The starting design is a nanobody modelled against thiosulfate sulfurtransferase GlpE from Roseburia, which it meets with all three CDR loops and part of its framework.

Target sequence: MAFYTIYPRDIQNICFQKRVRVVDIREPQEYRKYHYPGAVNIPYSDEDSWCCRFSKYRPLLLYCEYGSTSLLAARKLGKEGYEVYTVIGGANAMQEQLRR

Starting nanobody: QVQLVESGGGVVQPGRSLRLSCAASGFTDLITILGWYRQAPGKQRELVASIWFRFGGANYADSVKGRFTISRDNSKNTMYLQMNSLKPEDTAVYYCATLTVEGHSIESYWGQGTQVTVSS

Folding the sequences together gives this model.
């Protein structure tokens, strides 16, 4: 499997080392309320064509609201040969990190 | 483009302190996170500390917690790493690094590095 789970605190280090494309797979209304700086919004879809929207030249870092959807998406993309990171706890956990 | 210049490295005895500085220039308005990495010979580069540019929240590697402090000067594009109680295992080249947001792209910029040697 070519996907990895990471904690919110690890996002910075991955961005420093891997030149990832950060992808918010939530609905646009949630993206507009908050998103990781520089994240693109590509809402998750069960359609097979969703996986084809991504370049393989940069690793992907996915997050959803609580982590479960982005884990499923990361598994799907990993089977297609992408290098993928998914954030445990999603945007909710990411925002909790900022309050500290 | 962001350019980073480190200073403050040197040779010190165990238990002593050093303060590293990193001055950023160029398109610094786009900086979101500032960080210090280190690389010892034969080892991978590792994160030592990072700080959010705007909010000031800091993160530290477990090996340096309680000994190192990252800070920034809000009036200058400069960050610091105060390194206390230095140990021989802290010997490494220390790199200043930044993350910027350039549209929908997250980019990293790195300094040239400054040598820190802790030896008896």
């Amino acid at each position: 499997m070519a996907f990895y789970t990471i904690y919110p605190r690890d996002i910075q280090n991955i961005c420093f080392q891997k030149r990832v494309r950060v992808v918010d797979i939530r609905e646009p209304q949630e993206y507009r309320k908050y998103h990781y700086p520089g994240a693109v919004n590509i809402p998750y879809s069960d359609e097979d064509s969703w996986c084809c929207r991504f370049s393989k030249y940069r690793p992907l870092l996915l997050y959803c609201e609580y982590g479960s959807t982005s884990l499923l998406a990361a598994r799907k993309l990993g089977k297609e040969g992408y290098e993928v990171y998914t954030v445990i706890g999603g945007a909710n956990a990411m925002q909790e990190q900022l309050r500290r | 483009q962001v350019q980073l210049v480190e200073s403050g490295g040197g040779v010190v005895q165990p238990g002593r302190s050093l303060r590293l500085s990193c001055a950023a220039s160029g398109f610094t308005d786009l900086i979101t996170i500032l960080g210090w990495y280190r690389q010892a010979p034969g080892k991978q580069r590792e994160l030592v500390a990072s700080i959010w540019f705007r909010f000031g929240g800091a993160n530290y590697a477990d090996s340096v917690k309680g000994r190192f402090t990252i800070s920034r000067d809000n009036s200058k594009n400069t960050m610091y790493l105060q390194m206390n109680s230095l140990k021989p295992e802290d010997t490494a080249v220390y790199y200043c690094a930044t993350l910027t947001v350039e549209g929908h792209s997250i980019e990293s910029y790195w300094g040239q590095g400054t040598q820190v040697t802790v030896s008896s």

Numbering is sequential along each chain. The target's Phe16, on a helix, is surrounded by the binder's Ile33, Tyr37, Ala97, Leu99, Ser108 and Trp110, while CDR3 also reaches the target loop around Gly38. Every structure and outcome here reflects a computer prediction of the interface rather than a laboratory measurement. Each mutant is built on, and compared with, the best design so far, called the reference.

Q: The binder's Leu34, in CDR1, makes no consistent contact with the target. Is there any binding benefit from L34I?

A: No predicted benefit, and no harm. Ile34 also stays clear of the target, which probably explains the tie. The reference is unchanged.

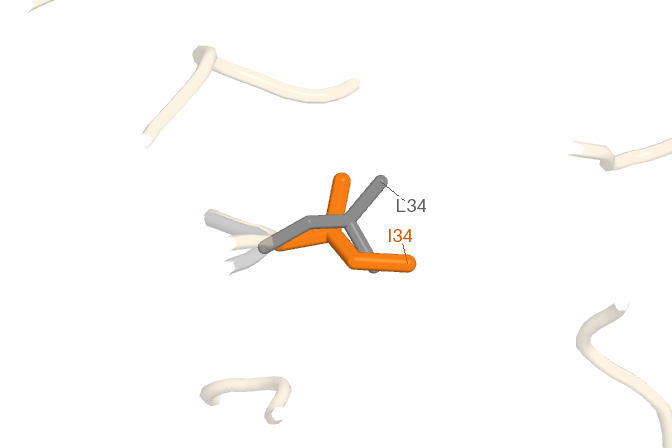
L34I is shown with the old side chain gray and the new one orange; target residues, blue in close-ups, are too distant to be drawn. Throughout, dashed lines are the polar contacts of just the one model drawn; the text counts only contacts that most of the models share.

Q: In CDR3, Leu99 rests on the target's Cys15 and Phe16, and Ile106 on its Cys15, Val22, Tyr36 and Gly38. Do L99G and I106L together give the target a stronger partner?

A: No, a much weaker one is predicted, with no reliable placement on the target. Glycine removes a hydrophobic side chain and leucine reshapes another, so either could be responsible.

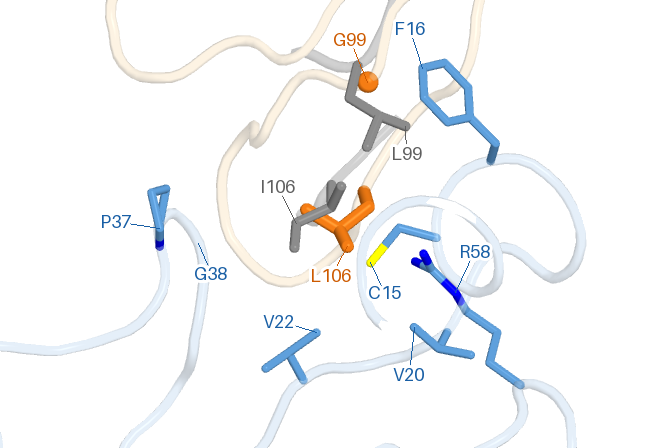
L99G and I106L are laid onto the earlier pose, near target Cys15, Phe16, Val22 and Gly38.

Q: The binder's His104 touches the target's Val40, and its CDR3 neighbour Glu107 forms a salt bridge with target Arg19. Is binding preserved, improved or reduced following H104F and E107A?

A: Preserved, in the prediction. Phe104 lies against target Arg21, and Ala107 only grazes Arg19. The binder's Glu102 takes over the salt bridge and its Ile106 gains a backbone hydrogen bond with target Val20, which may offset the loss. Neither replacement is kept.

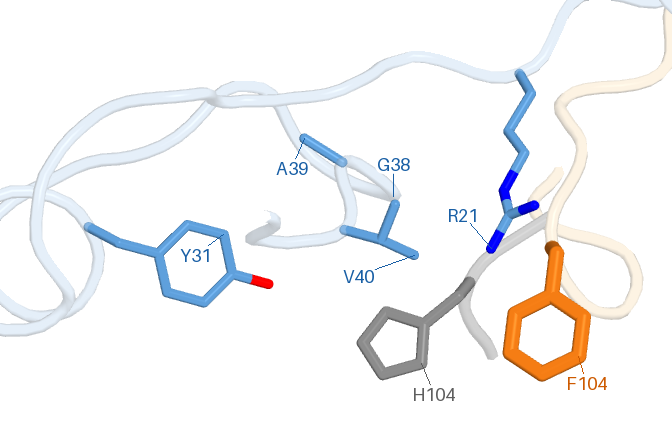
H104F is shown with target Arg21, Tyr31 and Val40.

Q: What does L99F, at the CDR3 leucine lying against target Cys15 and Phe16, do to the strength of the complex?

A: It greatly weakens the modelled complex, leaving no dependable binding arrangement. Phenylalanine is still hydrophobic, but its rigid ring is probably too bulky to fit against the helix.

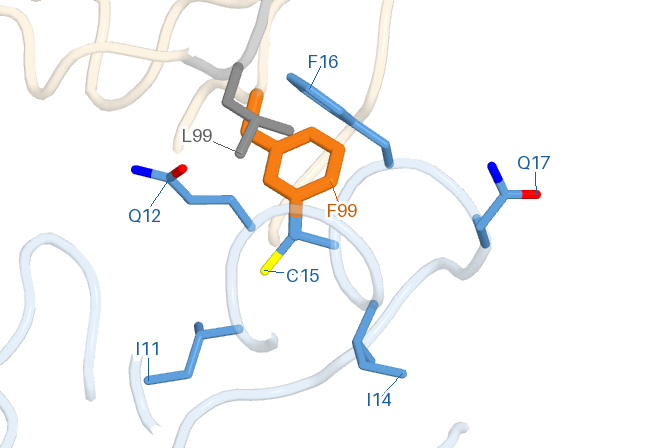
L99F is shown with target Gln12, Cys15 and Phe16.

Q: Ile33, in CDR1, sits against the target's Gln12 and Phe16. Any binding benefit from I33V?

A: Yes, a large predicted benefit, and this mutant becomes the reference. Val33 touches the same residues, so the contacts alone do not explain the gain. Perhaps a branched side chain one carbon smaller lets the helix settle more comfortably.

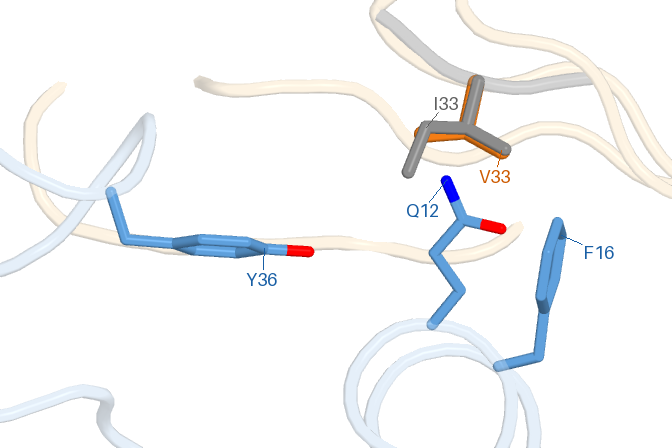
I33V is shown with target Gln12, Phe16 and Tyr36.

Q: Does L99W, replacing the binder leucine that meets target Cys15 and Phe16, make a stronger partner than the new reference?

A: No, a far weaker one is expected. Trp99 keeps those contacts, reaches target Tyr36 and hydrogen bonds to the backbone of target Gln12, but the binder's Ile106 leaves target Val22. The large ring may gain its contacts at the expense of the surrounding fit.

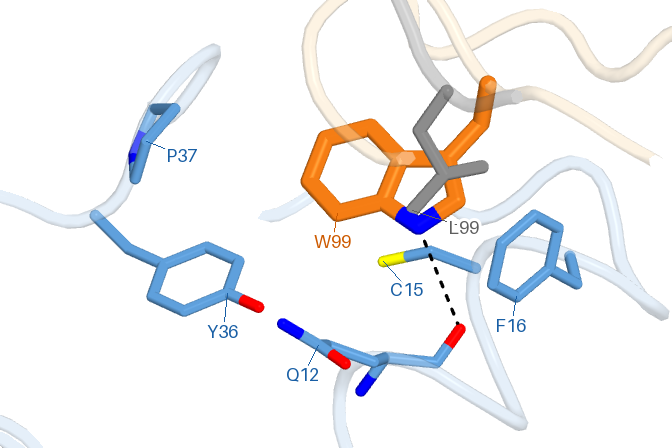
L99W is shown with target Gln12, Cys15, Phe16 and Tyr36.

Q: In the reference, Ser108 of CDR3 touches target Phe16 and hydrogen bonds to its backbone. Is binding preserved, improved or reduced following S108V?

A: Predicted binding is reduced. Val108 still touches Phe16 but has no hydroxyl to offer its backbone, and that missing hydrogen bond is the likely cost.

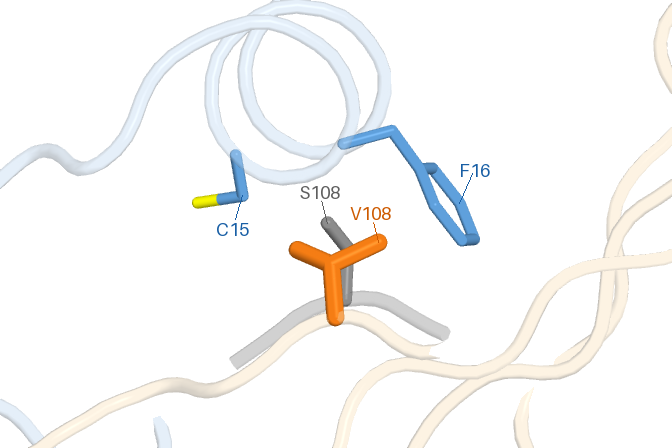
S108V is shown with target Cys15 and Phe16.

Q: Phe55, in CDR2, has no lasting contact with the target. What does F55S do to the strength of the complex?

A: Nothing notable is predicted, and the reference stands. Ser55 is equally uninvolved, though the binder's Ile106 picks up target Gly38. The ring at position 55 appears dispensable.

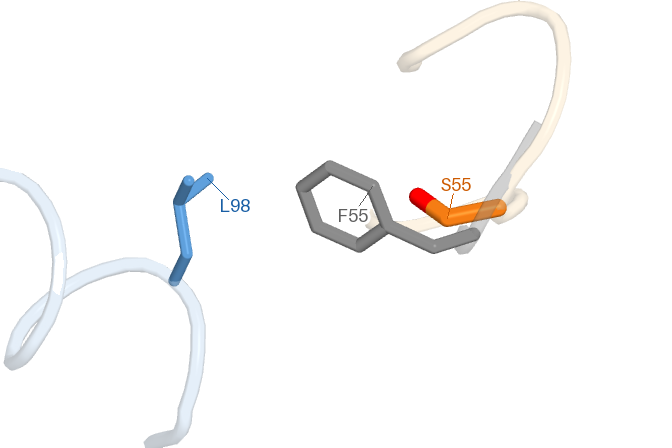
F55S is shown with target Leu98.

Q: The binder's Val33 lies against target Gln12 and Phe16, while Ser50 in CDR2 hydrogen bonds to that same Gln12. Any binding benefit from V33I with S50E?

A: None. The pair is a large predicted liability. The nanobody docks differently, with Ile33 touching target Ser68 and Glu50 hydrogen bonding to it. Restoring isoleucine undoes an earlier gain, and a long, charged glutamate may not fit where serine did, but its share is not isolated.

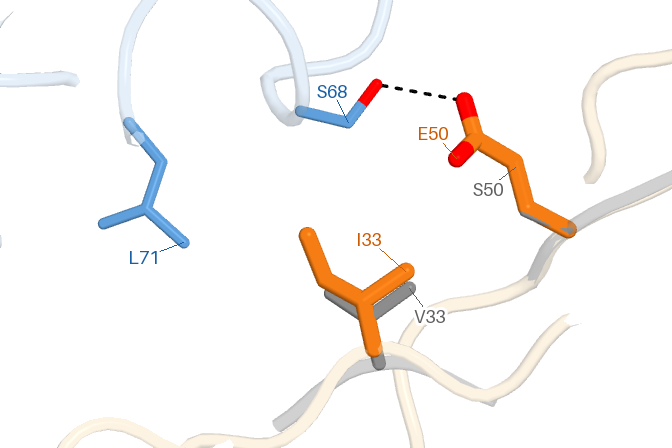
V33I and S50E are shown near target Ser68 and Leu71, with the old binder laid onto the new pose.

Q: Ala97, at the base of CDR3, touches the target's Phe16. Does A97N give the target a stronger partner?

A: No, a much weaker one in the prediction, which cannot place the nanobody with confidence. A larger, polar amide probably suits the space beside the aromatic ring less well than a methyl group does.

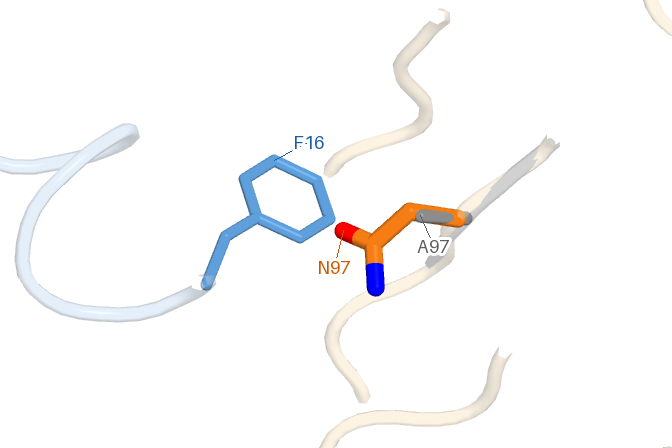
A97N is laid onto the earlier pose beside target Phe16.

Q: The binder's His104 rests on target Val40 and hydrogen bonds to the backbone of target Ala39. Is binding preserved, improved or reduced following H104Y?

A: Computed binding is preserved. Tyr104 loses the hydrogen bond but lies against both residues, suggesting that another ring can do much the same job. The reference keeps histidine.

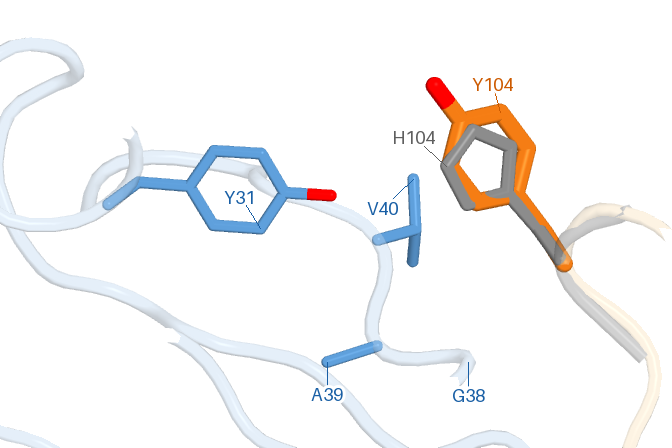
H104Y is shown with target Tyr31, Ala39 and Val40.

Q: What does S108F, at the binder serine bonded to the backbone of target Phe16, do to the strength of the complex?

A: It is predicted to weaken it severely, and no convincing pose emerges. Like valine, phenylalanine lacks the hydroxyl, and its extra bulk may also crowd the helix.

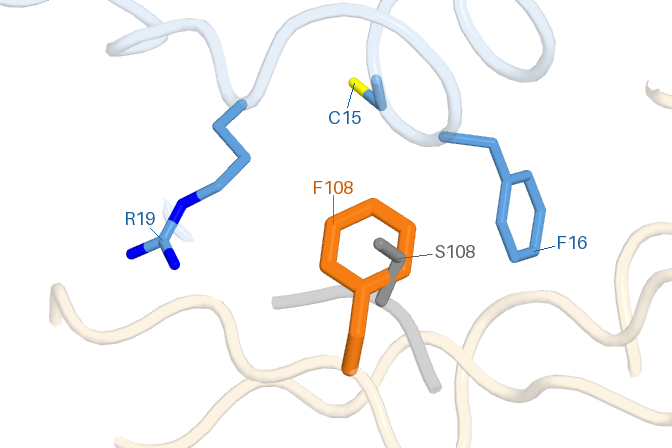
S108F is shown with target Cys15, Phe16 and Arg19.

Q: Glu107 in CDR3 pairs with the target's positively charged Arg19. Any binding benefit from E107D?

A: Yes, a predicted benefit, and the replacement joins I33V in the reference. Asp107 keeps the salt bridge, while contact with target Gly38 passes from the binder's Val101 to its Ile106. The shorter acid may hold the same charge pair with less flexibility to give up.

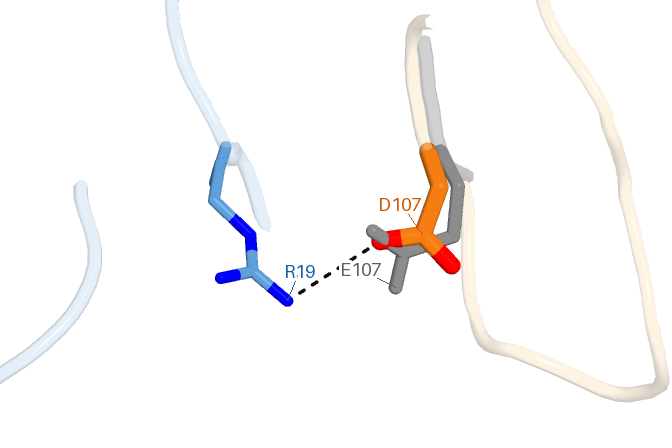
E107D is shown with target Arg19.

Q: The binder's Ile106 now nestles against target Cys15, Val22 and Gly38. Does I106L alone make a stronger partner?

A: No, a far weaker one is predicted. Leu106 only brushes the target's Cys15, Val22, Pro37 and Arg58. The two side chains are isomers, so the fit probably depends on branching close to the backbone, as isoleucine does.

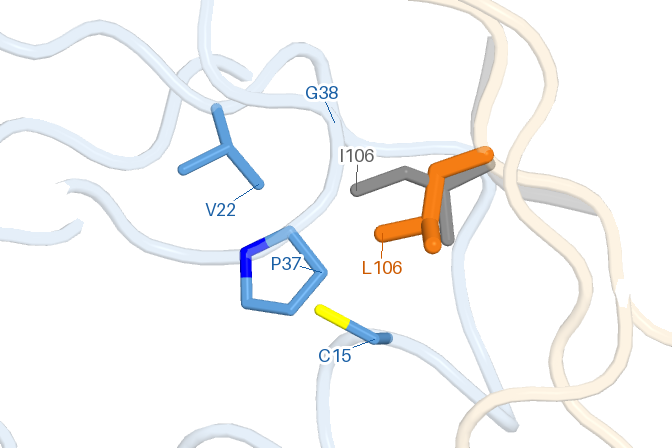
I106L is shown with target Cys15, Val22, Pro37 and Gly38.

Q: In this reference, the binder's Leu34 just grazes target Phe16, and its Asp107 pairs with target Arg19. Is binding preserved, improved or reduced following L34K and D107S?

A: Sharply reduced in the prediction, with no trustworthy pose. Serine cannot form the salt bridge, and lysine puts a charge at a position that usually faces a nanobody's core. Either or both could matter.

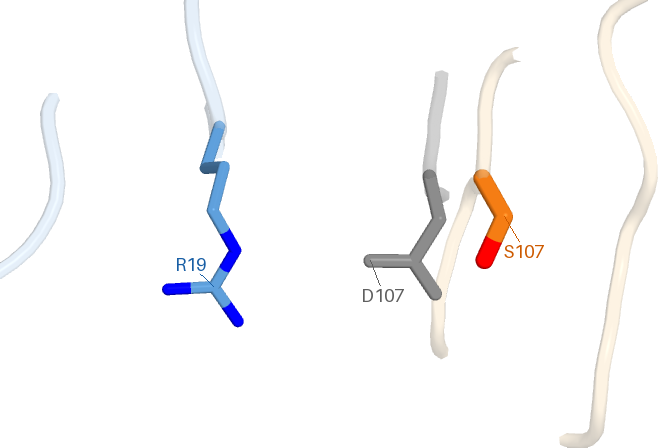
D107S is shown with target Arg19.

Q: The binder's Leu99 contacts target Cys15 and Phe16, and its His104 contacts target Ala39 and Val40. What do L99W and H104S do to the strength of the complex?

A: They greatly weaken the modelled complex. The nanobody shifts, with Trp99 again bonding to the backbone of target Gln12 and Ser104 scarcely reaching target Gly38 and Val40. L99W alone is already costly, so the serine's effect remains unclear.

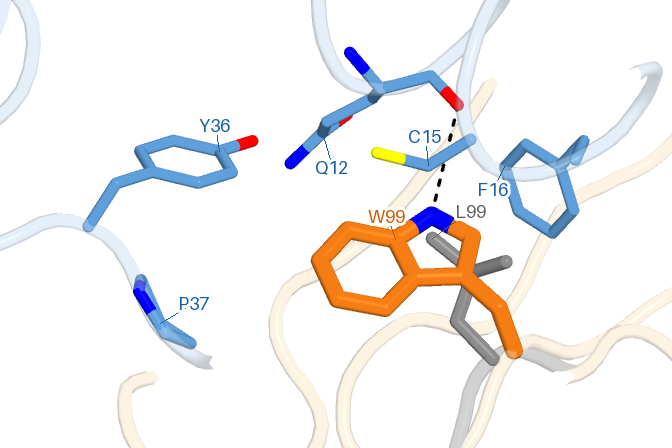
L99W is shown with target Gln12, Cys15, Phe16 and Tyr36.

Q: Trp52, in CDR2, spans the target's Gln12, Tyr36, Pro37 and Leu98. Any binding benefit from W52Y?

A: None. It is a predicted liability. Tyr52 hydrogen bonds to Gln12 and still touches Leu98, but loses Tyr36 and Pro37. In the framework, Tyr37 also leaves target Gln17, and Leu47 leaves target Asn13. The new bond apparently cannot make up for tryptophan's broader surface.

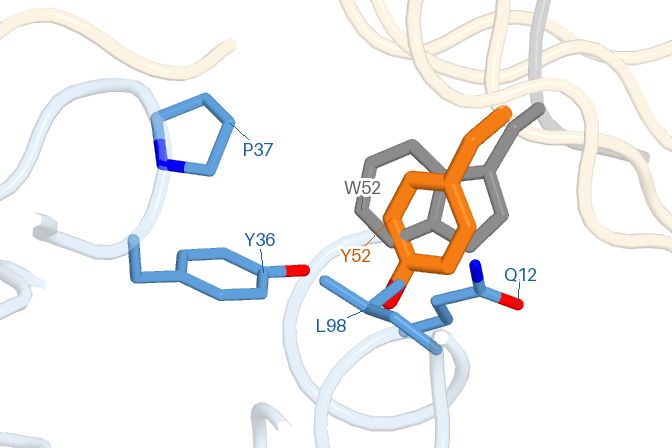
W52Y is shown with target Gln12, Tyr36, Pro37 and Leu98.

Q: Does H104D, replacing the CDR3 histidine that lies on target Ala39 and Val40, give the target a stronger partner?

A: No, a much weaker one is expected. Asp104 forms a salt bridge with target Arg21 but gives up the histidine's packing and backbone hydrogen bond. Since tyrosine is tolerated here, the missing ring is a likelier cause than the missing bond.

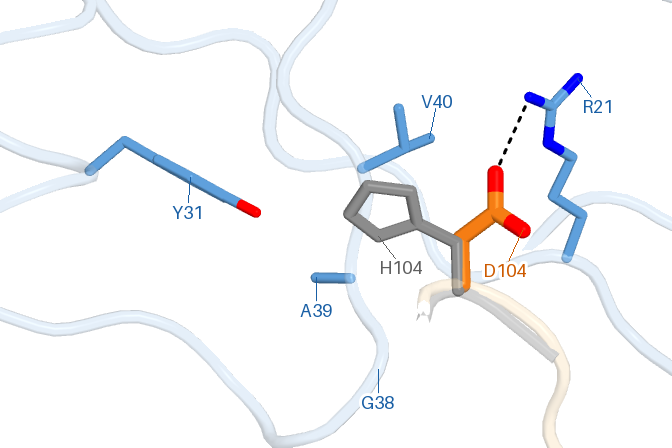
H104D is shown with target Arg21, Ala39 and Val40.

Q: Neither Phe55 in CDR2 nor Ser105 in CDR3 consistently touches the target. Is binding preserved, improved or reduced following F55S and S105E?

A: Predicted binding is improved, and both replacements are kept. Ser55 remains out of contact, while Glu105 forms salt bridges with target Arg19 and Arg58. Because F55S alone is neutral on an earlier reference, the added acid probably supplies the gain.

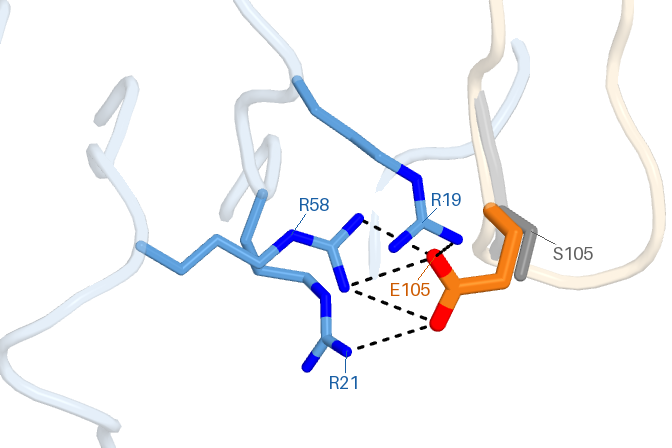
S105E is shown with target Arg19, Arg21 and Arg58.

The best design of the series carries I33V, F55S, S105E and E107D. It ranks far above the start, and its interface is predicted with confidence.

Final nanobody: QVQLVESGGGVVQPGRSLRLSCAASGFTDLITVLGWYRQAPGKQRELVASIWFRSGGANYADSVKGRFTISRDNSKNTMYLQMNSLKPEDTAVYYCATLTVEGHEIDSYWGQGTQVTVSS

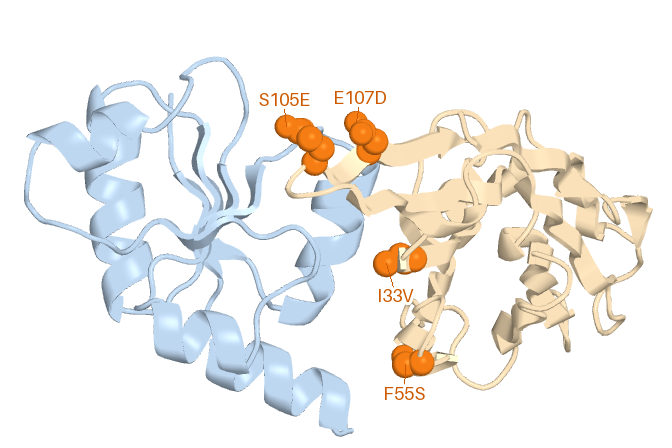
The final complex is shown with the target pale blue, the binder pale orange and the side chains that differ from the start as orange spheres.

Against this target, the predictions favor a close fit around the helix bearing Phe16. On the binder, that means valine at 33, a small alanine at 97, leucine at 99 and a serine at 108 that bonds to the target backbone. The binder's Tyr37, Ser50 and Trp110 also meet this helix, though none is varied on its own. Nearby, the predictions favor a broad tryptophan at binder position 52, isoleucine at 106 and a ring at 104. Acids at 105 and 107 complement the target's Arg19, with glutamate at 105 also reaching its Arg58 and aspartate preferred at 107.

They disfavor aromatic bulk at binder positions 99 and 108, loss of the hydroxyl at 108, asparagine at 97, leucine at 106, tyrosine at 52 and aspartate at 104. In these models, a new hydrogen bond or salt bridge is a poor trade when it disrupts the close packing of CDR2 or CDR3.